The target was the bacterial ethanolamine utilization protein EutN.

Target sequence: MILARVVGNVFCTIKHPALTGCRLLRVAPENGGPELVAVDIVRAGPGDLVIVQNEGNAARQITGREDIPARQVIVGVVDSIHREA

Starting antibody Fv, numbered sequentially along VH and along VL: VH: DVQLQESGPSLVKPSQTLSLTCSVTGDSESVILWSWIRKFPGNRLEYMGYVLSKERIYYNPSLKSRISITRDTSKNQYYLDLNSVTTEDTATYYCANILNMYWGQGTLVTVSA VL: DIVLTQSPATLSVTPGNSVSLSCRASQSVFLVLHWYQQKSHESPRLLIKFAWFLESGIPSRFSGSGSGTDFTLSINSVETEDFGMYFCQQSRLGRATFGGGTKLEIK

This is the structural model for those sequences.
Amino acid sequence: MILARVVGNVFCTIKHPALTGCRLLRVAPENGGPELVAVDIVRAGPGDLVIVQNEGNAARQITGREDIPARQVIVGVVDSIHREA
Amino acid sequence: DVQLQESGPSLVKPSQTLSLTCSVTGDSESVILWSWIRKFPGNRLEYMGYVLSKERIYYNPSLKSRISITRDTSKNQYYLDLNSVTTEDTATYYCANILNMYWGQGTLVTVSA
Amino acid sequence: DIVLTQSPATLSVTPGNSVSLSCRASQSVFLVLHWYQQKSHESPRLLIKFAWFLESGIPSRFSGSGSGTDFTLSINSVETEDFGMYFCQQSRLGRATFGGGTKLEIK
């Protein structure tokens, strides 16, 4: 798993049948490296710090769909919950 | 694969600090959220908090400022400190990475005079 | 925080019959809802991840359904080994909250 920042959605019309009904987001890994495309199962928004399952075929394991071209999945949104005094 | 093992005292006196260690073995670099969870008598589970980095910590508000979760990356360990315990803190304590669905075996800690 | 409410608190069933357990969230957790079984003195055993995906090694008589706020764990033809506590857990915000549990017991 990695931390990443949501930098946008996929603006290109994705007409691939395997992606019908799926949300895809562009994320920038916090530790650097290239942007990734991840399946959004948490309805993250732009600028959110998210947790991405990037190991194995997470998209197939979580969605149950065998034909998804994306492998990464956003599995959580890091909420900046402050400790209260 | 990741394995989690809790260690620490099984008996703590009221008003003392409960200190537990979680030792992590295996592919720990794939794990980013380091959590403590406890199970009370009566089967209620409480998520105590996590550490992600020094600047990214979550503590359950019910524990207020009594809790500290810290990590030593060089030892592959992370720690729970719970200050000023009472008998209501008697529980089985688990270290866990809930997102990767890894749980330790659990350790029962009894708070008793 | 996100409250998970499980019902019923206790479910009595004769082996061979089917049951459904409910978990409701105070706000949407989308698909980030997991089901665990816990027997006395054991660590939680993952059954269903992400609402409906059966964990490897779990019998196919277990299934999950739902999304958003309303989730169901189903056990088709309950076996004697299935008795114990069941709880749901969400982690949409990176941290977990847990349901109060359903005790499945022999009728």

All structures and outcomes described here came from computational prediction of the interface, not from measurement.

The first candidate combined VH L33V and VH L99F. Leu33 had grazed target Ile51, while Leu99, in CDR-H3, rested on target Met1 and Ile51. Predicted affinity was essentially unchanged, and the starting design remained the current lead. Val33 met target Ile51, and Phe99 lay across target Ile51, Val75 and Gly76, apparently trading one hydrophobic fit for a comparable one.

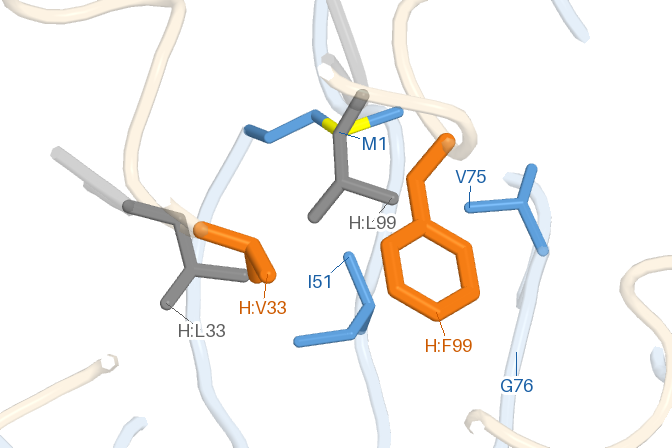
VH L99F and L33V near target Met1, Ile51, Val75 and Gly76, with old side chains gray, new ones orange and target residues blue. The close-ups each come from a single predicted structure, whose polar contacts are dashed; only those that persist from model to model count as bonds in the text.

VH L33A was next joined by VL F30T and F50T. VL Phe30 had covered target Ile41, Val42 and Arg43, and VL Phe50 target Ile41, Ile62 and Val75. The candidate was predicted to bind far more weakly. No reliable pose emerged, perhaps because shrinking all three residues removed too much nonpolar surface.

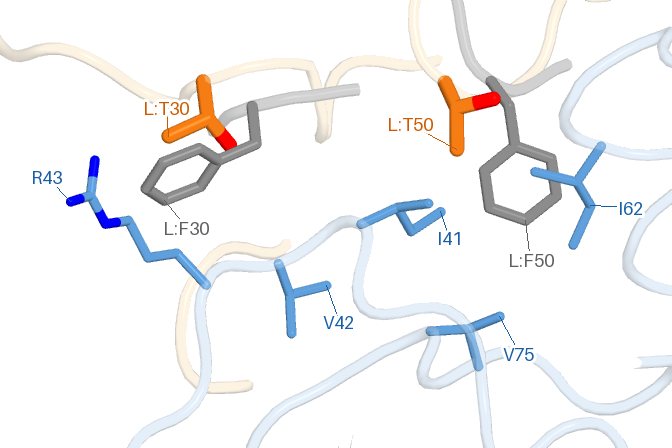
VL F50T and F30T, overlaid on the earlier pose, near target Ile41, Val42, Arg43, Ile62 and Val75.

VL R92Y and G94W changed CDR-L3. Arg92 had hydrogen-bonded to the target backbone at Val42 and Val77, while Gly94 brushed target Ile51 and Val77. This pair underperformed badly in silico. The model could not place the antibody with confidence, so lost arginine contacts and crowding by tryptophan both remained possible causes.

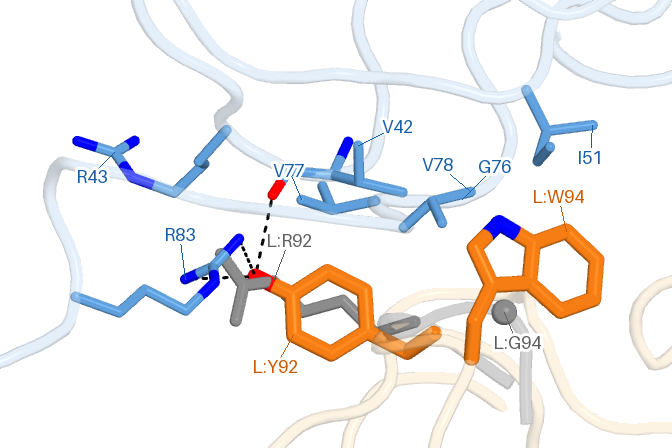
VL R92Y and G94W near target Val42, Arg43, Ile51 and Val77.

VL F30L and R92N replaced two residues that both leaned on target Val42. Predicted affinity decreased sharply. Again the binding pose was uncertain. Asparagine can form hydrogen bonds, but it may have lacked the reach of arginine.

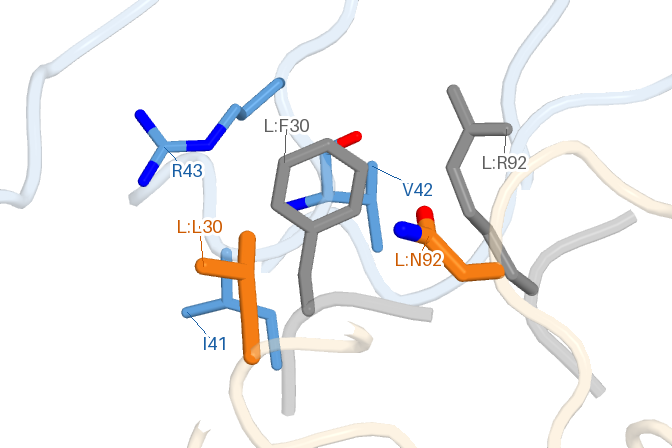
VL F30L and R92N near target Ile41, Val42 and Arg43.

VL F30L was then paired with VH Y58F, where the tyrosine had no stable target contact. The candidate was predicted to bind more weakly. Leu30 kept the phenylalanine's partners and VL Leu31 reached target Ala18 and Leu19, but VL Arg92 now sat near target Arg43, a possible repulsion. Since a pose survived here, R92N had probably contributed to the preceding, larger loss.

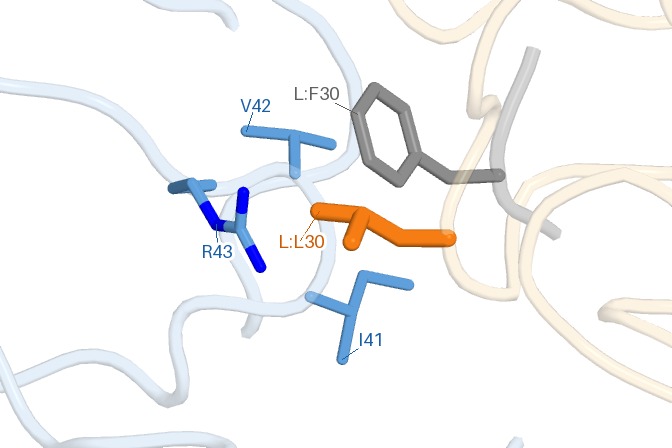
VL F30L beside target Ile41, Val42 and Arg43.

Another candidate combined VH L99F, at the target's Met1 and Ile51, with VL F53V, whose phenylalanine lay against target Gln61. It outperformed in silico and became the current lead, carrying both edits forward. Both new residues kept those partners, and VL Trp52 gained a hydrogen bond to the backbone of target Ile62. The smaller valine may have let CDR-L2 settle closer, although neither edit was tested alone.

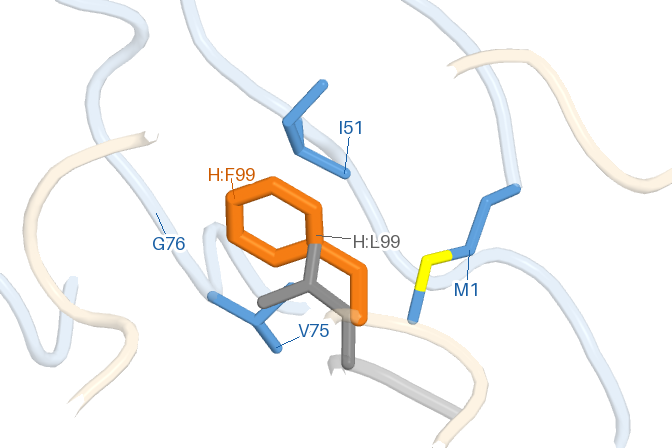
VH L99F among target Met1, Ile51, Val75 and Gly76.

VH E55R and I57T were combined with VL G94V. Both VH residues had only skimmed target Ile81, and Gly94 shared a backbone hydrogen bond with target Val77. Predicted affinity increased, and all three edits entered the current lead. Val94 kept that bond and added contacts with target Ile51, Gly76, Val77 and Val78. VH Arg55 met target Glu84, while Thr57 had no lasting partner. Filling a hydrophobic gap with a compact side chain was a plausible source of the gain, though the credit could not be divided.

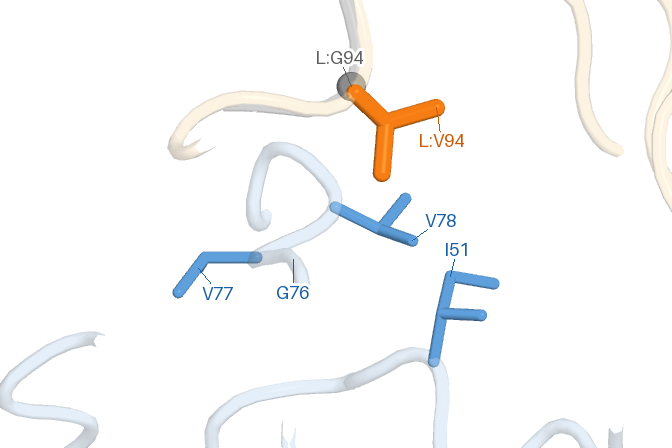
VL G94V against target Ile51, Gly76, Val77 and Val78.

VH L52K and VL L31N introduced polar groups. Leu52 had contacted target Leu3 and Val78, and Leu31 lightly touched target Ile41 and Ile62. The pair was predicted to be severely damaging. Lys52 retained only Leu3, probably placing a charge on a surface unable to compensate it. Asn31 hydrogen-bonded to the backbone of target Ile62, while the bond from VL Trp52 shifted to target Gln61.

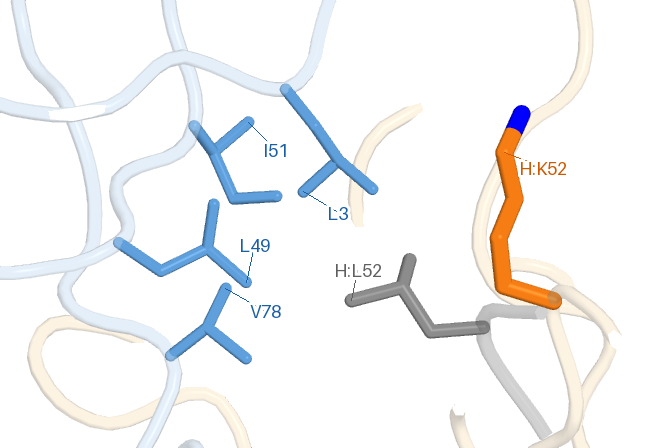
VH L52K near target Leu3, Leu49, Ile51 and Val78.

VL F50V and W52L removed two rings from CDR-L2. Phe50 had spanned target Ile41, Ile62 and Val75, and Trp52 lay on target Ile62 and Gly64, hydrogen-bonding to the former. The candidate underperformed the current lead in silico. Val50 reached only Ile62 and Leu52 made no steady contact, suggesting that the smaller side chains could not cover this patch.

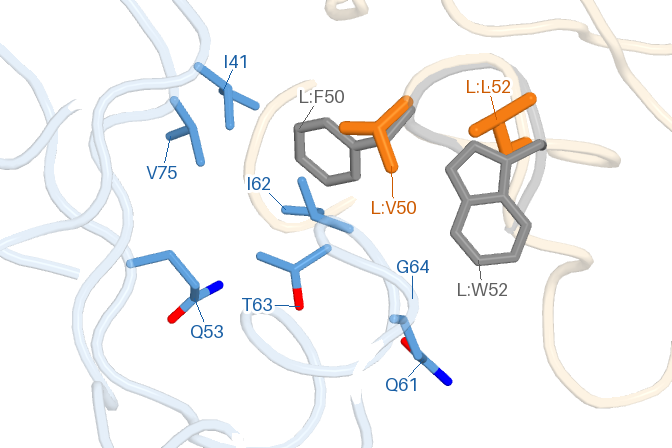
VL F50V and W52L near target Ile41, Ile62, Gly64 and Val75.

VH R56Y came with VL F50E and L93E. Arg56 had touched target Leu49 and formed a salt bridge with target Glu30, but sat near the like-charged target Arg5. Phe50 occupied its hydrophobic patch, and Leu93 grazed target Val77. Predicted affinity decreased. Tyr56 contacted target Leu3 and Leu49 and hydrogen-bonded to Glu30, while Glu93 remained peripheral. Glu50 lost target Val75 and put a carboxylate against two isoleucines, the likeliest cost.

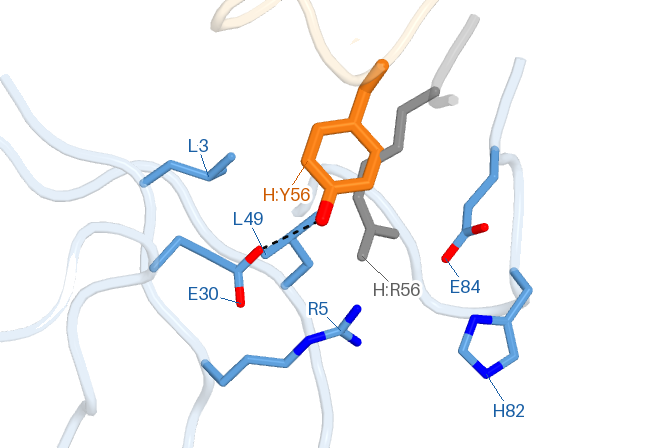
VH R56Y near target Leu3, Arg5, Glu30 and Leu49.

The next candidate carried VH R55D with VL F50I and L93R. Arg55 had rested on target Glu84, Phe50 reached target Val75, and Leu93 lay at the edge of target Val77. It was predicted to bind much more weakly. Arg93 leaned on Val77, but Asp55 had no partner, Ile50 missed Val75, and VL Trp52 lost its bond to target Ile62. An acid near Glu84 and a loosened CDR-L2 could both have contributed.

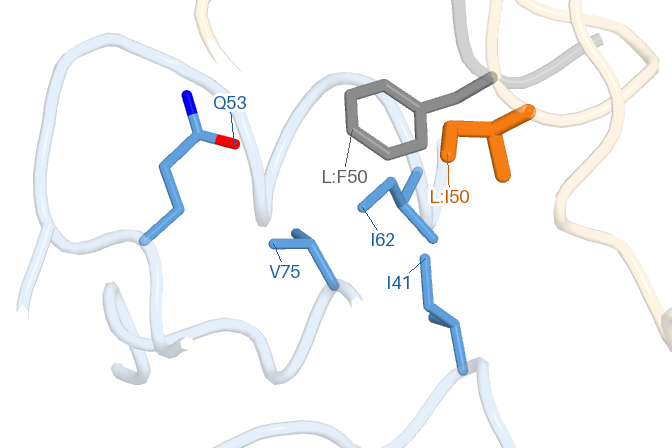
VL F50I near target Ile41, Ile62 and Val75.

VH S30F and VL R95P altered a serine that barely reached the target's Met1 and Glu55, and an arginine salt-bridged to target Asp79. Predicted affinity fell steeply. VH Phe30 only brushed Met1, Pro95 made no contact, and VH Phe99 slipped off target Val75 and Gly76. Proline removed the charge pair and may also have distorted CDR-L3.

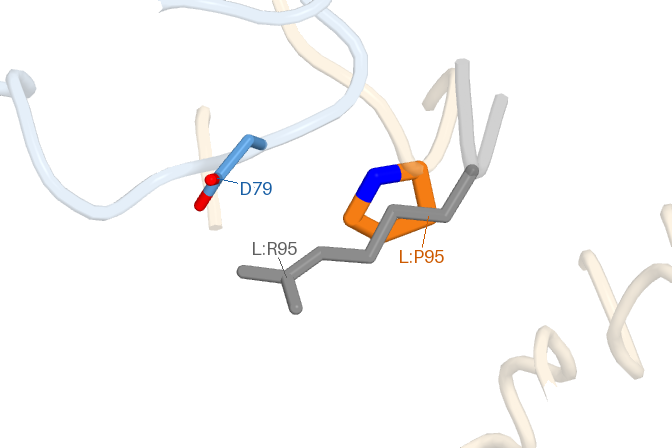
VL R95P beside target Asp79.

VL F30V and L93V shortened the residue lying on target Val42 and Arg43 and the one grazing target Val77. The edits were predicted to be tolerated, leaving the current lead unchanged. Val30 contacted target Ile41, Val42 and Arg43, and Val93 stayed marginal. A ring therefore seemed unnecessary at VL 30.

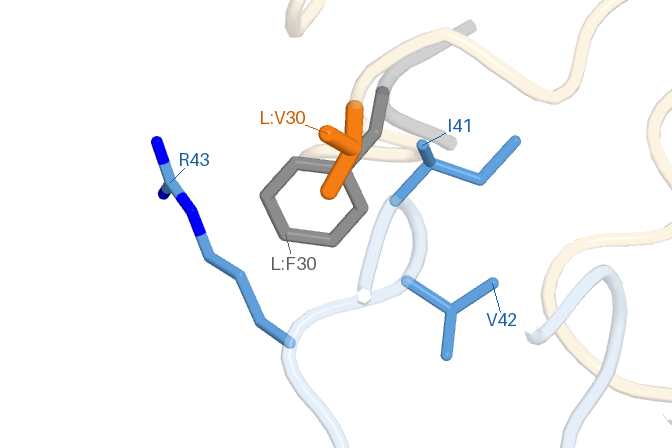
VL F30V against target Ile41, Val42 and Arg43.

VH R56Y, replacing the arginine near target Glu30 and Arg5, was now paired with VL V32A, whose valine touched target Ile41. This combination was predicted to be advantageous, and both edits joined the current lead. Tyr56 lay on target Leu3, Leu49 and Ile81 and hydrogen-bonded to Glu30. VH Arg55 took over the salt bridge, and VH Thr57 formed a backbone hydrogen bond with target His82. Tyrosine probably suited this mixed surface while relieving repulsion from Arg5, although Ala32, only skimming target Val42 and Val75, may have helped by making room.

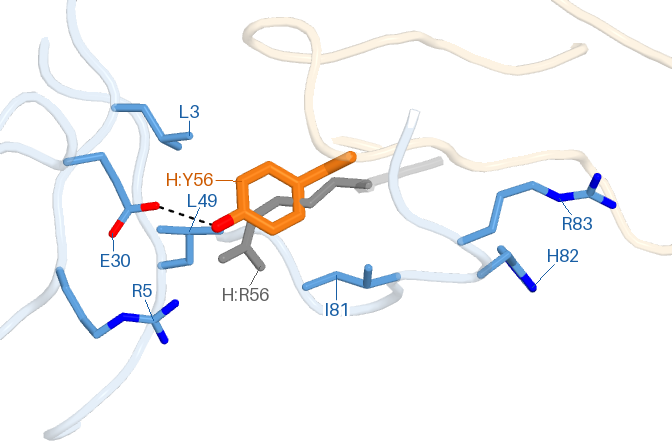
VH R56Y among target Leu3, Arg5, Glu30, Leu49 and Ile81.

VH Y56G and T57P replaced that tyrosine and the threonine bonded to target His82, while VL L31I changed a contact with target Ile41. The candidate was predicted to bind more weakly. Ile31 added target Leu19, but Gly56 merely brushed target Arg83 and Pro57 had no partner. Glycine offers no side chain and proline no backbone NH, which plausibly explained the loss.

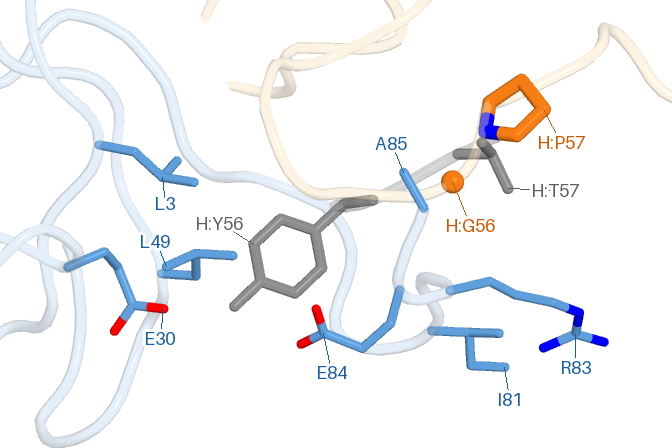
VH Y56G and T57P near target Leu3, Glu30, Leu49, Ile81 and Arg83.

VH I32V and T57E changed the isoleucine covering target Met1, Ile2 and Leu3 and, again, the threonine at target His82. Predicted affinity held about level, and neither edit was kept. Val32 retained only a slight touch on Met1, whereas Glu57 made a salt bridge and a backbone hydrogen bond with target Arg83. The gain and loss may have cancelled.

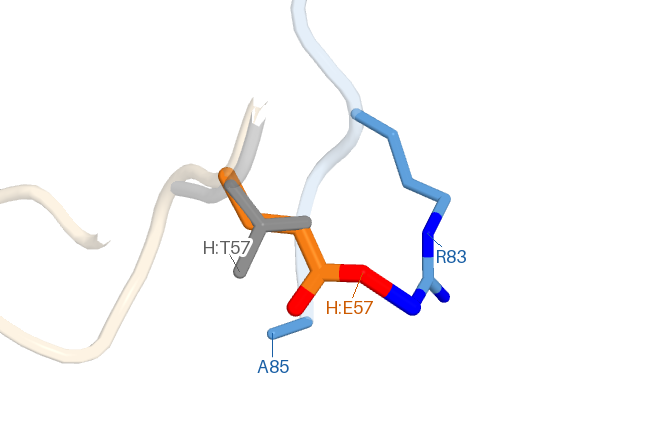
VH T57E near target Arg83 and Ala85.

VH S30D and Y56D put acids in place of the serine near target Met1 and the tyrosine on target Leu3, Leu49 and Ile81. The candidate matched the current lead in silico without displacing it. Asp30 approached the like-charged target Glu55, and Asp56 gave up the tyrosine's contacts for a salt bridge with target Arg83. That pairing, with new contacts from VH Lys54 to target Glu30, may have compensated.

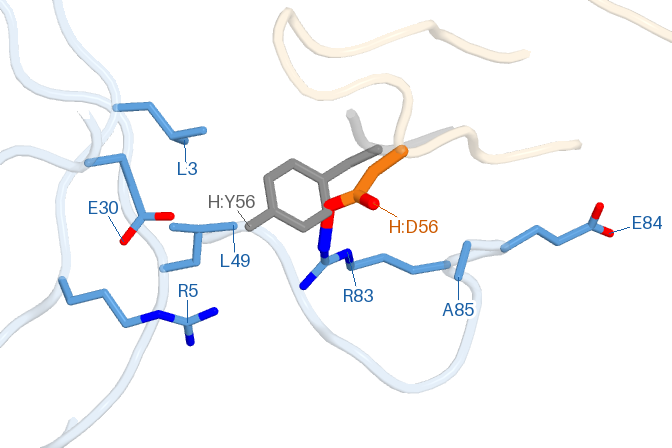
VH Y56D near target Leu3, Glu30, Leu49 and Arg83.

VH Y58I and VL V94Y replaced a tyrosine resting on target Ser80 and the valine nestled against target Ile51 and Val78. The pair was predicted to be strongly damaging. Ile58 only grazed target Val78 and His82. Tyr94 kept the backbone bond to target Val77 but left Ile51 for Val78 and Asp79, and VL Arg95 lost its packing against Asp79. As with tryptophan earlier, the ring may have been too large for the site.

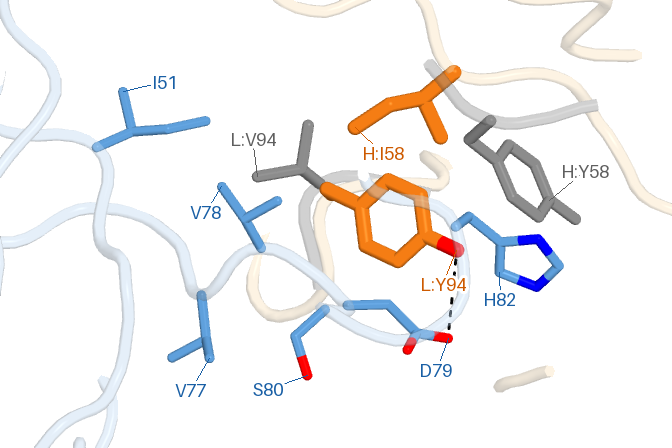
VL V94Y and VH Y58I near target Ile51, Val77, Val78, Asp79 and Ser80.

The best design overall carried VH E55R, R56Y, I57T and L99F with VL V32A, F53V and G94V. It was predicted to bind far more tightly than the starting design, with a confidently modelled interface.

Final sequence: VH: DVQLQESGPSLVKPSQTLSLTCSVTGDSESVILWSWIRKFPGNRLEYMGYVLSKRYTYYNPSLKSRISITRDTSKNQYYLDLNSVTTEDTATYYCANIFNMYWGQGTLVTVSA VL: DIVLTQSPATLSVTPGNSVSLSCRASQSVFLALHWYQQKSHESPRLLIKFAWVLESGIPSRFSGSGSGTDFTLSINSVETEDFGMYFCQQSRLVRATFGGGTKLEIK

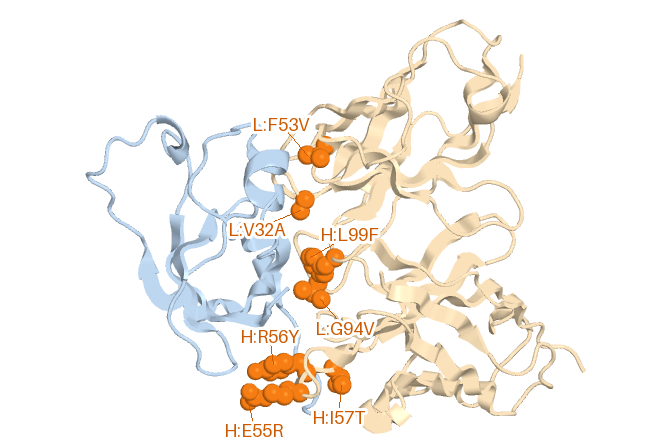
The final complex, with the target pale blue, the binder pale orange and side chains that differ from the start as orange spheres.

The predictions favored well-fitted hydrophobic side chains over the target's Met1, Leu3, Ile51, Val75 and Val78. These were supplied by Ile32, Leu52 and Phe99 in VH and by a compact valine at VL 94. On the target's Ile41 and Ile62 side, they favored aromatic residues at VL 50 and 52. Every candidate replacing VL Phe50 fared worse, although each also carried other edits.

Around this core, the models favored polar anchors: VL Arg92 on the target backbone, VL Arg95 at target Asp79, and VH Arg55 with Tyr56 at target Glu30. Acids at VH 56 or 57 offered a roughly equivalent alternative by pairing with target Arg83, and VL 30 and 93 tolerated valine. As far as combined edits could show, the predictions argued against charges at VH 52 or VL 50, large rings at VL 94, proline at VH 57 or VL 95, and loss of the arginine at VL 92.